The starting design is a 65-residue helical minibinder, and the predictions cannot settle on where it sits against its target, a DUF5655 domain-containing protein from the Bacteroidota/Chlorobiota group. Every structure and outcome here is computed, with no measured affinity behind it.

Target sequence: MNTFALEIWDDEGRKCSFYSVRRIHASENETDLFFNKYDQLPEYKRAAQQLLSFILDSIGDEHGAIDALFNRFENEVTGLPNKGRVQIGALVFLYPNFPLRLYALRIKNREDLVVLFNGGVKSAQTNQASSGLNIKWREACRFAQRIEEALRTREIIVDAKNRKLKSSDNSSEIIL

Starting design: MRKEKVYRLAAEATLEFVEKGYSLDQVVEETVKFMEERGEAPIVAIFLVEKQTKRYMEAIEELRR

Each candidate is made from the best design so far, called the reference, and compared with it. Residues belong to the binder unless marked as the target's.

The first candidate, Q52N with R55T, is a predicted loss. Both edits shorten side chains on helix 3, and R55T removes a positive charge, but neither design is placed reliably enough for contacts to explain the result.

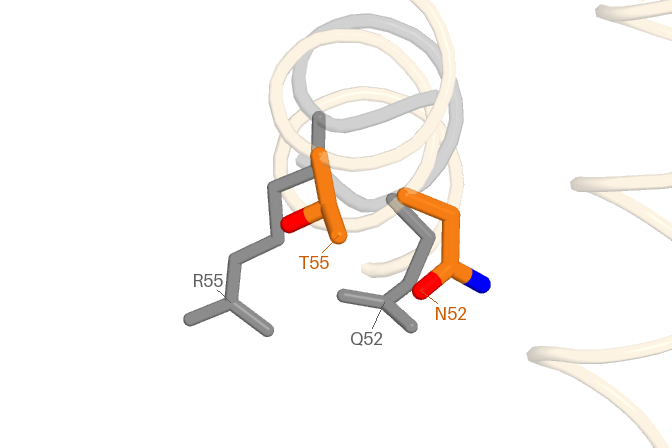
Q52N and R55T, with old side chains in gray and new ones in orange; target residues, blue in these close-ups, are too distant to appear here. In every panel, a dashed line is a polar contact in that particular model; the discussion ignores those that don't recur across predictions.

L48F is predicted to bind more weakly. An aromatic ring replaces leucine on helix 3, and the binder's placement remains too uncertain to say why that matters.

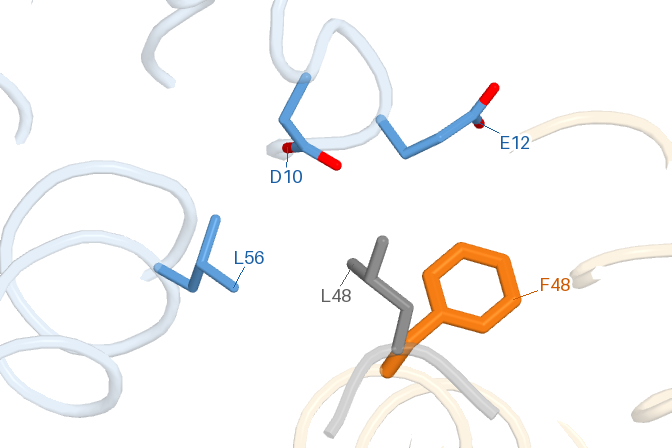
L48F beside target D10, E12 and L56.

K3E, P42N and K51R together bring a large predicted gain, and this candidate becomes the reference. The binder now has a defined position. R51 on helix 3 forms a salt bridge with target D10 and rests against target E12, while the loop residue N42 grazes target N36. E3 on helix 1 lies near the like charges of target D11 and E12. Arginine plausibly suits this acidic patch, though the credit cannot be assigned to any one edit.

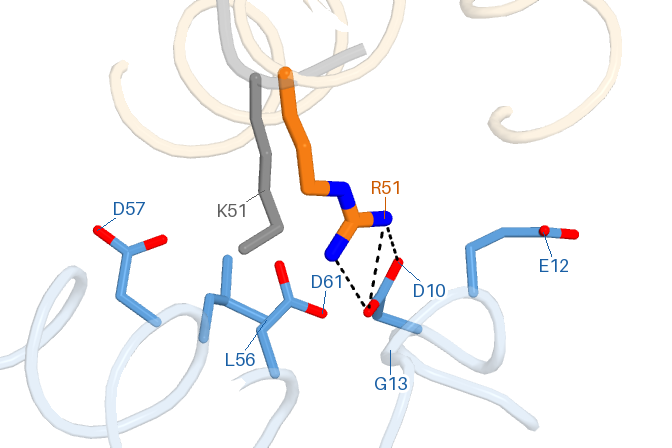
K51R with target D10, E12, L56, D57 and D61.

R51Y alone is predicted to be very damaging. Neutral tyrosine cannot reproduce the salt bridge to target D10, and the binder's placement becomes uncertain, suggesting that positive charge matters here.

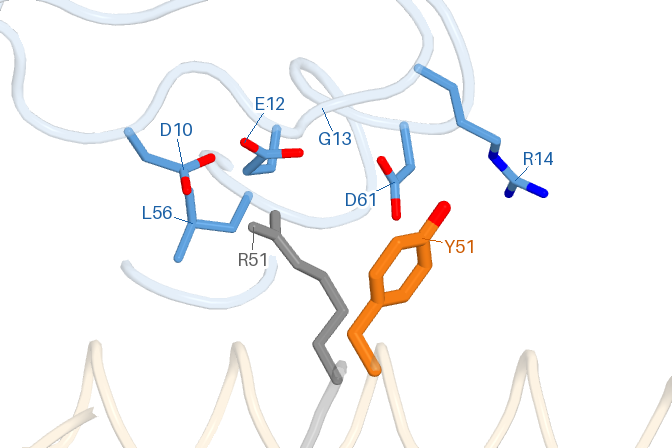
R51Y overlaid on the earlier pose, near target D10, E12 and D61.

With Y7F, F47Y and L48I, predicted binding is reduced. F7 on helix 1 still touches target E12 but lacks the hydroxyl for a hydrogen bond. Y47 keeps target L52, S53 and L56 but loses target D57, and position 48 stays marginal. The missing hydrogen bond is one possible cause.

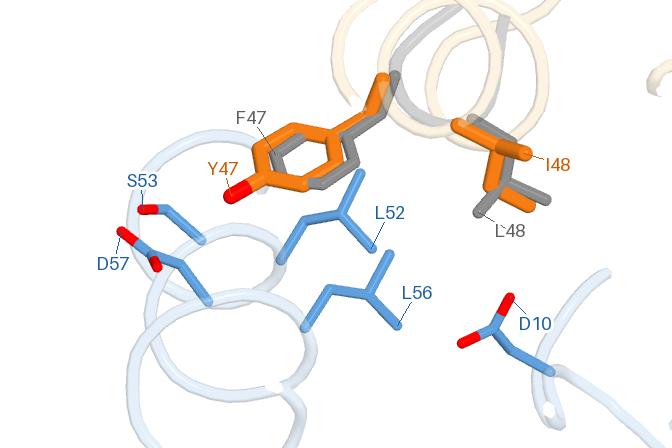
F47Y and L48I with target D10, L52, S53, L56 and D57.

R2F with V44W is predicted to destabilize the complex. Near the N-terminus, F2 gives up arginine's salt bridge to target D32 and hydrogen bond to the backbone of target W9. On helix 3, W44 retains valine's contacts with target W9, F35 and L52 and also reaches target D32 and N36. The binder shifts, forming new hydrogen bonds but losing the one from Y7 to target E12, apparently a poor trade.

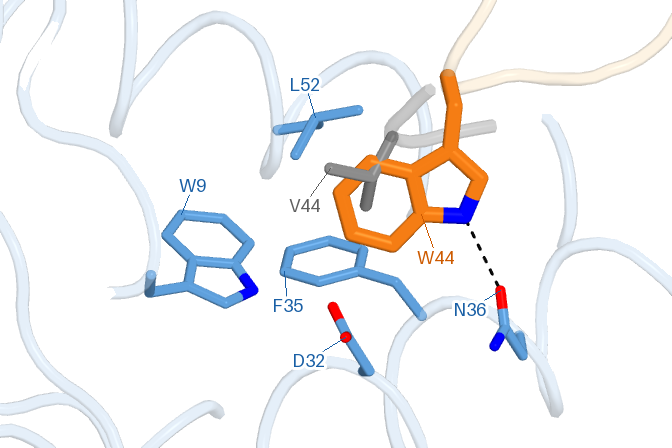
V44W among target W9, D32, F35, N36 and L52.

E3R with R55K gives a large predicted loss. R3 replaces charge repulsion with a salt bridge to target D10. However, K55 loses both R55's salt bridge to target D61 and its hydrogen bond to the backbone of target E12, and the binder moves. Position 55 may need arginine's reach and hydrogen-bonding shape as well as its charge.

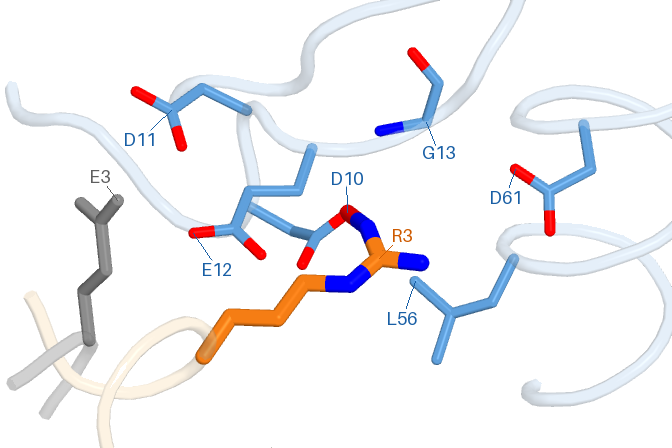
E3R near target D10, D11 and E12.

For R2H, E3F and R55E, predicted binding is sharply reduced. The arginines that paired with target D32 and D61 are gone, and no clear binding arrangement survives. Glutamate at 55 would probably be repelled by target D61.

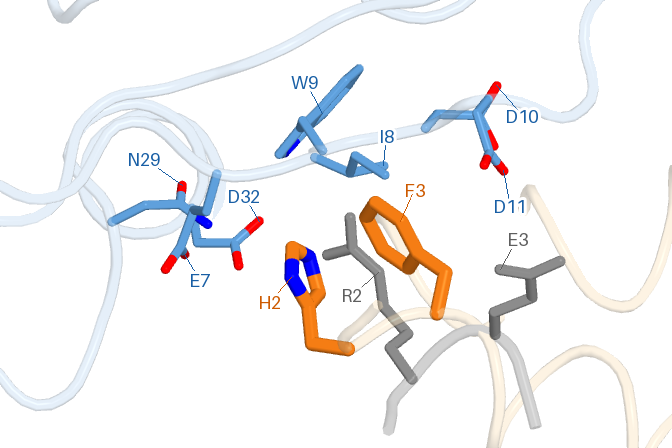
R2H and E3F with target W9, D10, D11 and D32.

R55N by itself is predicted to bind far more weakly. Short, neutral asparagine holds neither target D61 nor the backbone of target E12. Because this edit comes alone, it shows directly how much the modelled interface depends on R55.

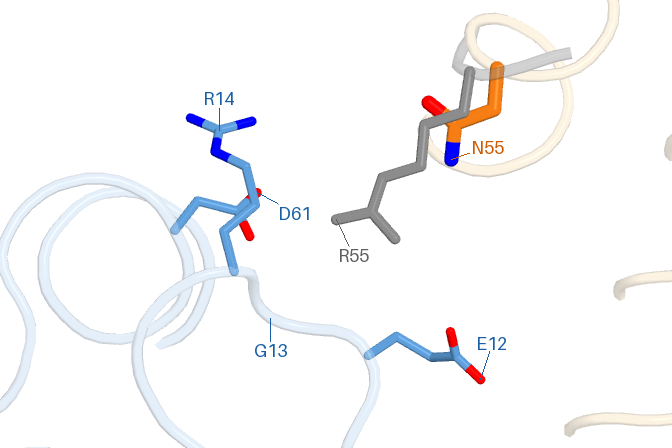
R55N with target E12, G13, R14 and D61.

E3I with R51E is predicted to destabilize the complex severely, and the binder no longer docks reliably. Removing the acid at 3 should ease repulsion, but reversing the charge at 51 would set an acid against target D10, which seems the likelier problem.

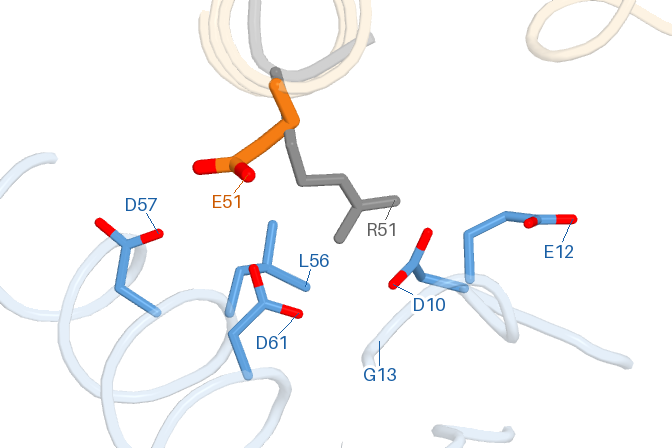
R51E overlaid on the earlier pose, near target D10, E12, D57 and D61.

I43R with R51Y is a large predicted loss, leaving the placement unresolved. I43 on helix 3 had nestled against target F35, D39, A48, Q49 and L52, a partly hydrophobic surface. Since R51Y was very damaging alone, this says little about arginine at 43.

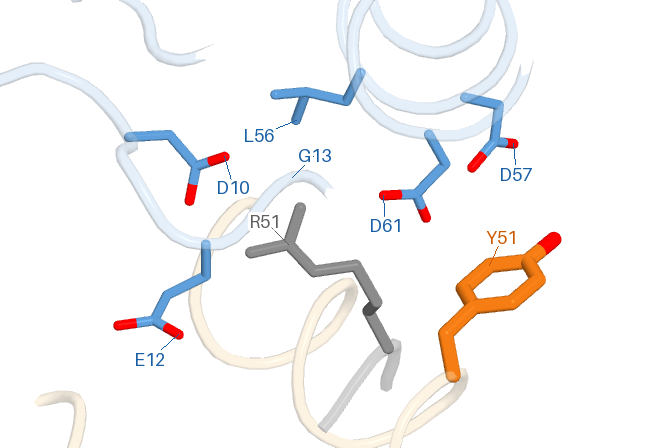
R51Y on the earlier pose, beside target D10, E12, L56 and D57.

V44I, F47N and L48K are predicted to be highly damaging. F47 had covered target L52, S53, L56 and D57, with V44 alongside and L48 at the rim. The candidate has no dependable position, perhaps because a small polar residue and a charged one break up the hydrophobic face of helix 3.

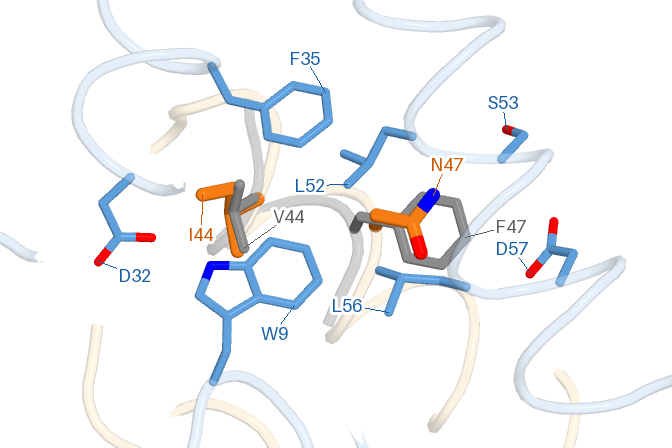
V44I and F47N with target W9, F35, L52 and L56.

V32K is predicted to be advantageous and is carried into the new reference. Neither valine nor lysine at this helix 2 position makes lasting contact with the target. Elsewhere, N42 gains a hydrogen bond to target N36, while Y7 and I43 lose packing against target E12 and F35, respectively. These contacts do not clearly explain the gain.

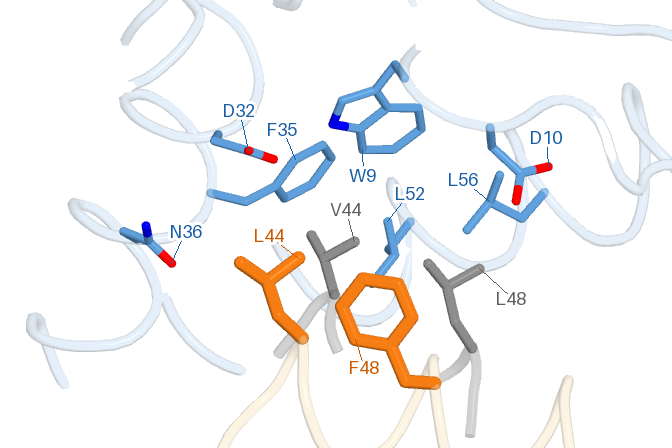
V44L and L48F with target W9, F35, L52 and L56.

Between that result and F47N's, the candidate tried just before V32K carries R2E, V44L and L48F, and is predicted to bind much more weakly than the reference of its time, which still has V32. The binder loses its defined placement. Glutamate at 2 would face target D32 with a like charge, and the larger residues at 44 and 48 may crowd the interface, but their effects cannot be separated. The candidates that follow all build on V32K.

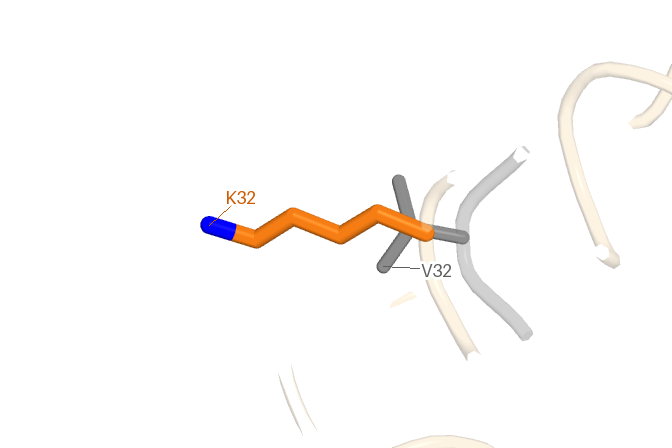
V32K, with no target residue near enough to be drawn.

With E3K and V18E, predicted binding is improved, and both edits enter the reference. Restoring the starting lysine at 3 replaces repulsion from target E12 with salt bridges to target D11 and E12. E18 on helix 1 stays clear of the target. Meanwhile I43 picks up target K45, and R2 lets go of target W9 and D32. The charge reversal is the natural explanation, although it is not tested alone.

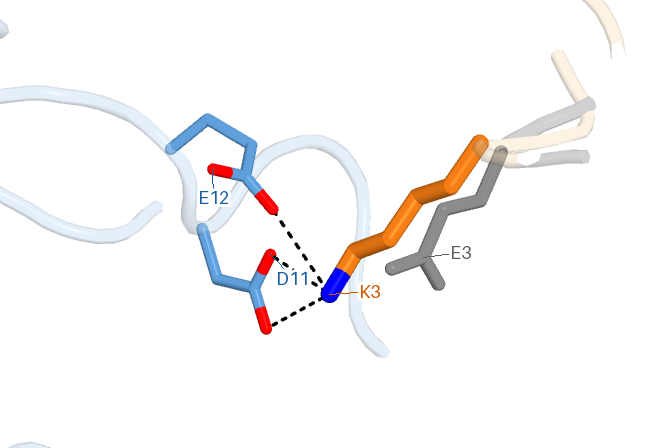
E3K beside target D11 and E12.

E50Y with R51K produces a predicted loss. Position 50 has no consistent partner before or after. K51 leaves target D10 and E12 to lie against target L56 and pair with target D57 and D61, while R55 loses its own salt bridge to target D61. The lysine may be competing with R55 for that acid.

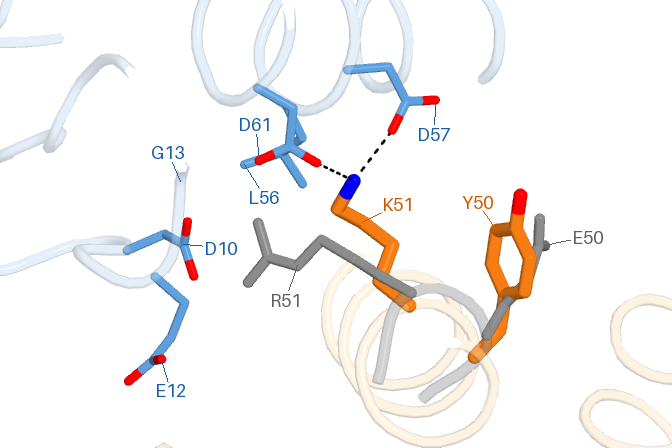
R51K and E50Y with target D10, E12, L56, D57 and D61.

V28K, A41T and R51K leave predicted binding essentially unchanged, so the reference stays. K28 on helix 2 does not engage the target, and the loop residue T41 only brushes target D39 and K45. K51 switches partners as before, and R55 again loses target D61. That switch therefore need not be costly: either E50Y contributed to the previous loss, or something here compensates, such as the new hydrogen bond from I43's backbone to target D39.

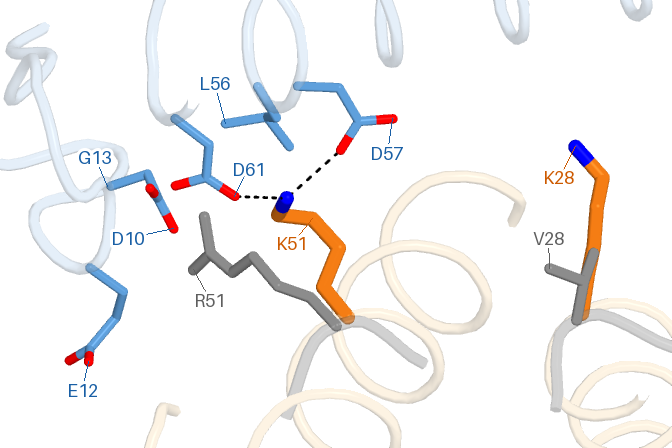
R51K and V28K with target D10, E12, L56, D57 and D61.

The best design overall is the reference reached with E3K and V18E. It differs from the start by V18E, V32K, P42N and K51R, has a confidently modelled interface, and is predicted to bind far more tightly.

Final design: MRKEKVYRLAAEATLEFEEKGYSLDQVVEETKKFMEERGEANIVAIFLVERQTKRYMEAIEELRR

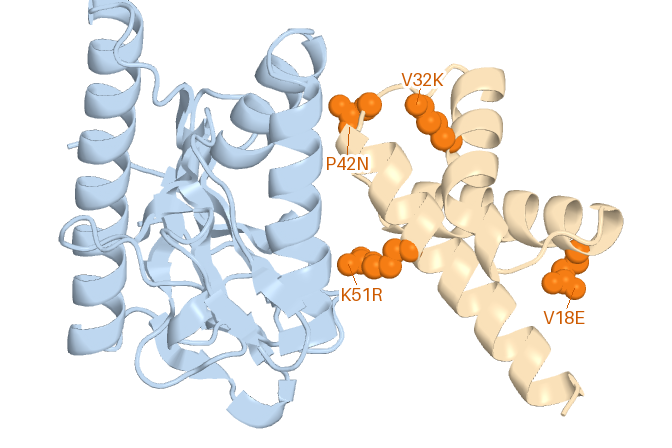
The final complex, with the target in pale blue, the binder in pale orange and side chains that differ from the start as orange spheres.

Against this target, the predictions favor positive charges beside a hydrophobic helix face. R55 has the clearest case, linking target D61 with the backbone of target E12. Position 51 does best with a basic residue: arginine pairs with target D10, and lysine is tolerated in one combination. K3 complements target D11 and E12, and E58 pairs with target R14. Y7 and N42 supply hydrogen bonds to target E12 and N36, respectively.

The hydrophobic face consists of I43 against target D39, K45, A48 and Q49, V44 against target F35 and L52, and F47 across target L52, S53 and L56. The predictions argue most firmly against replacing R55 or removing the positive charge at 51. Larger residues at 44, more polar ones at 47 and loss of the Y7 hydroxyl also look best avoided, though each is seen only alongside other edits.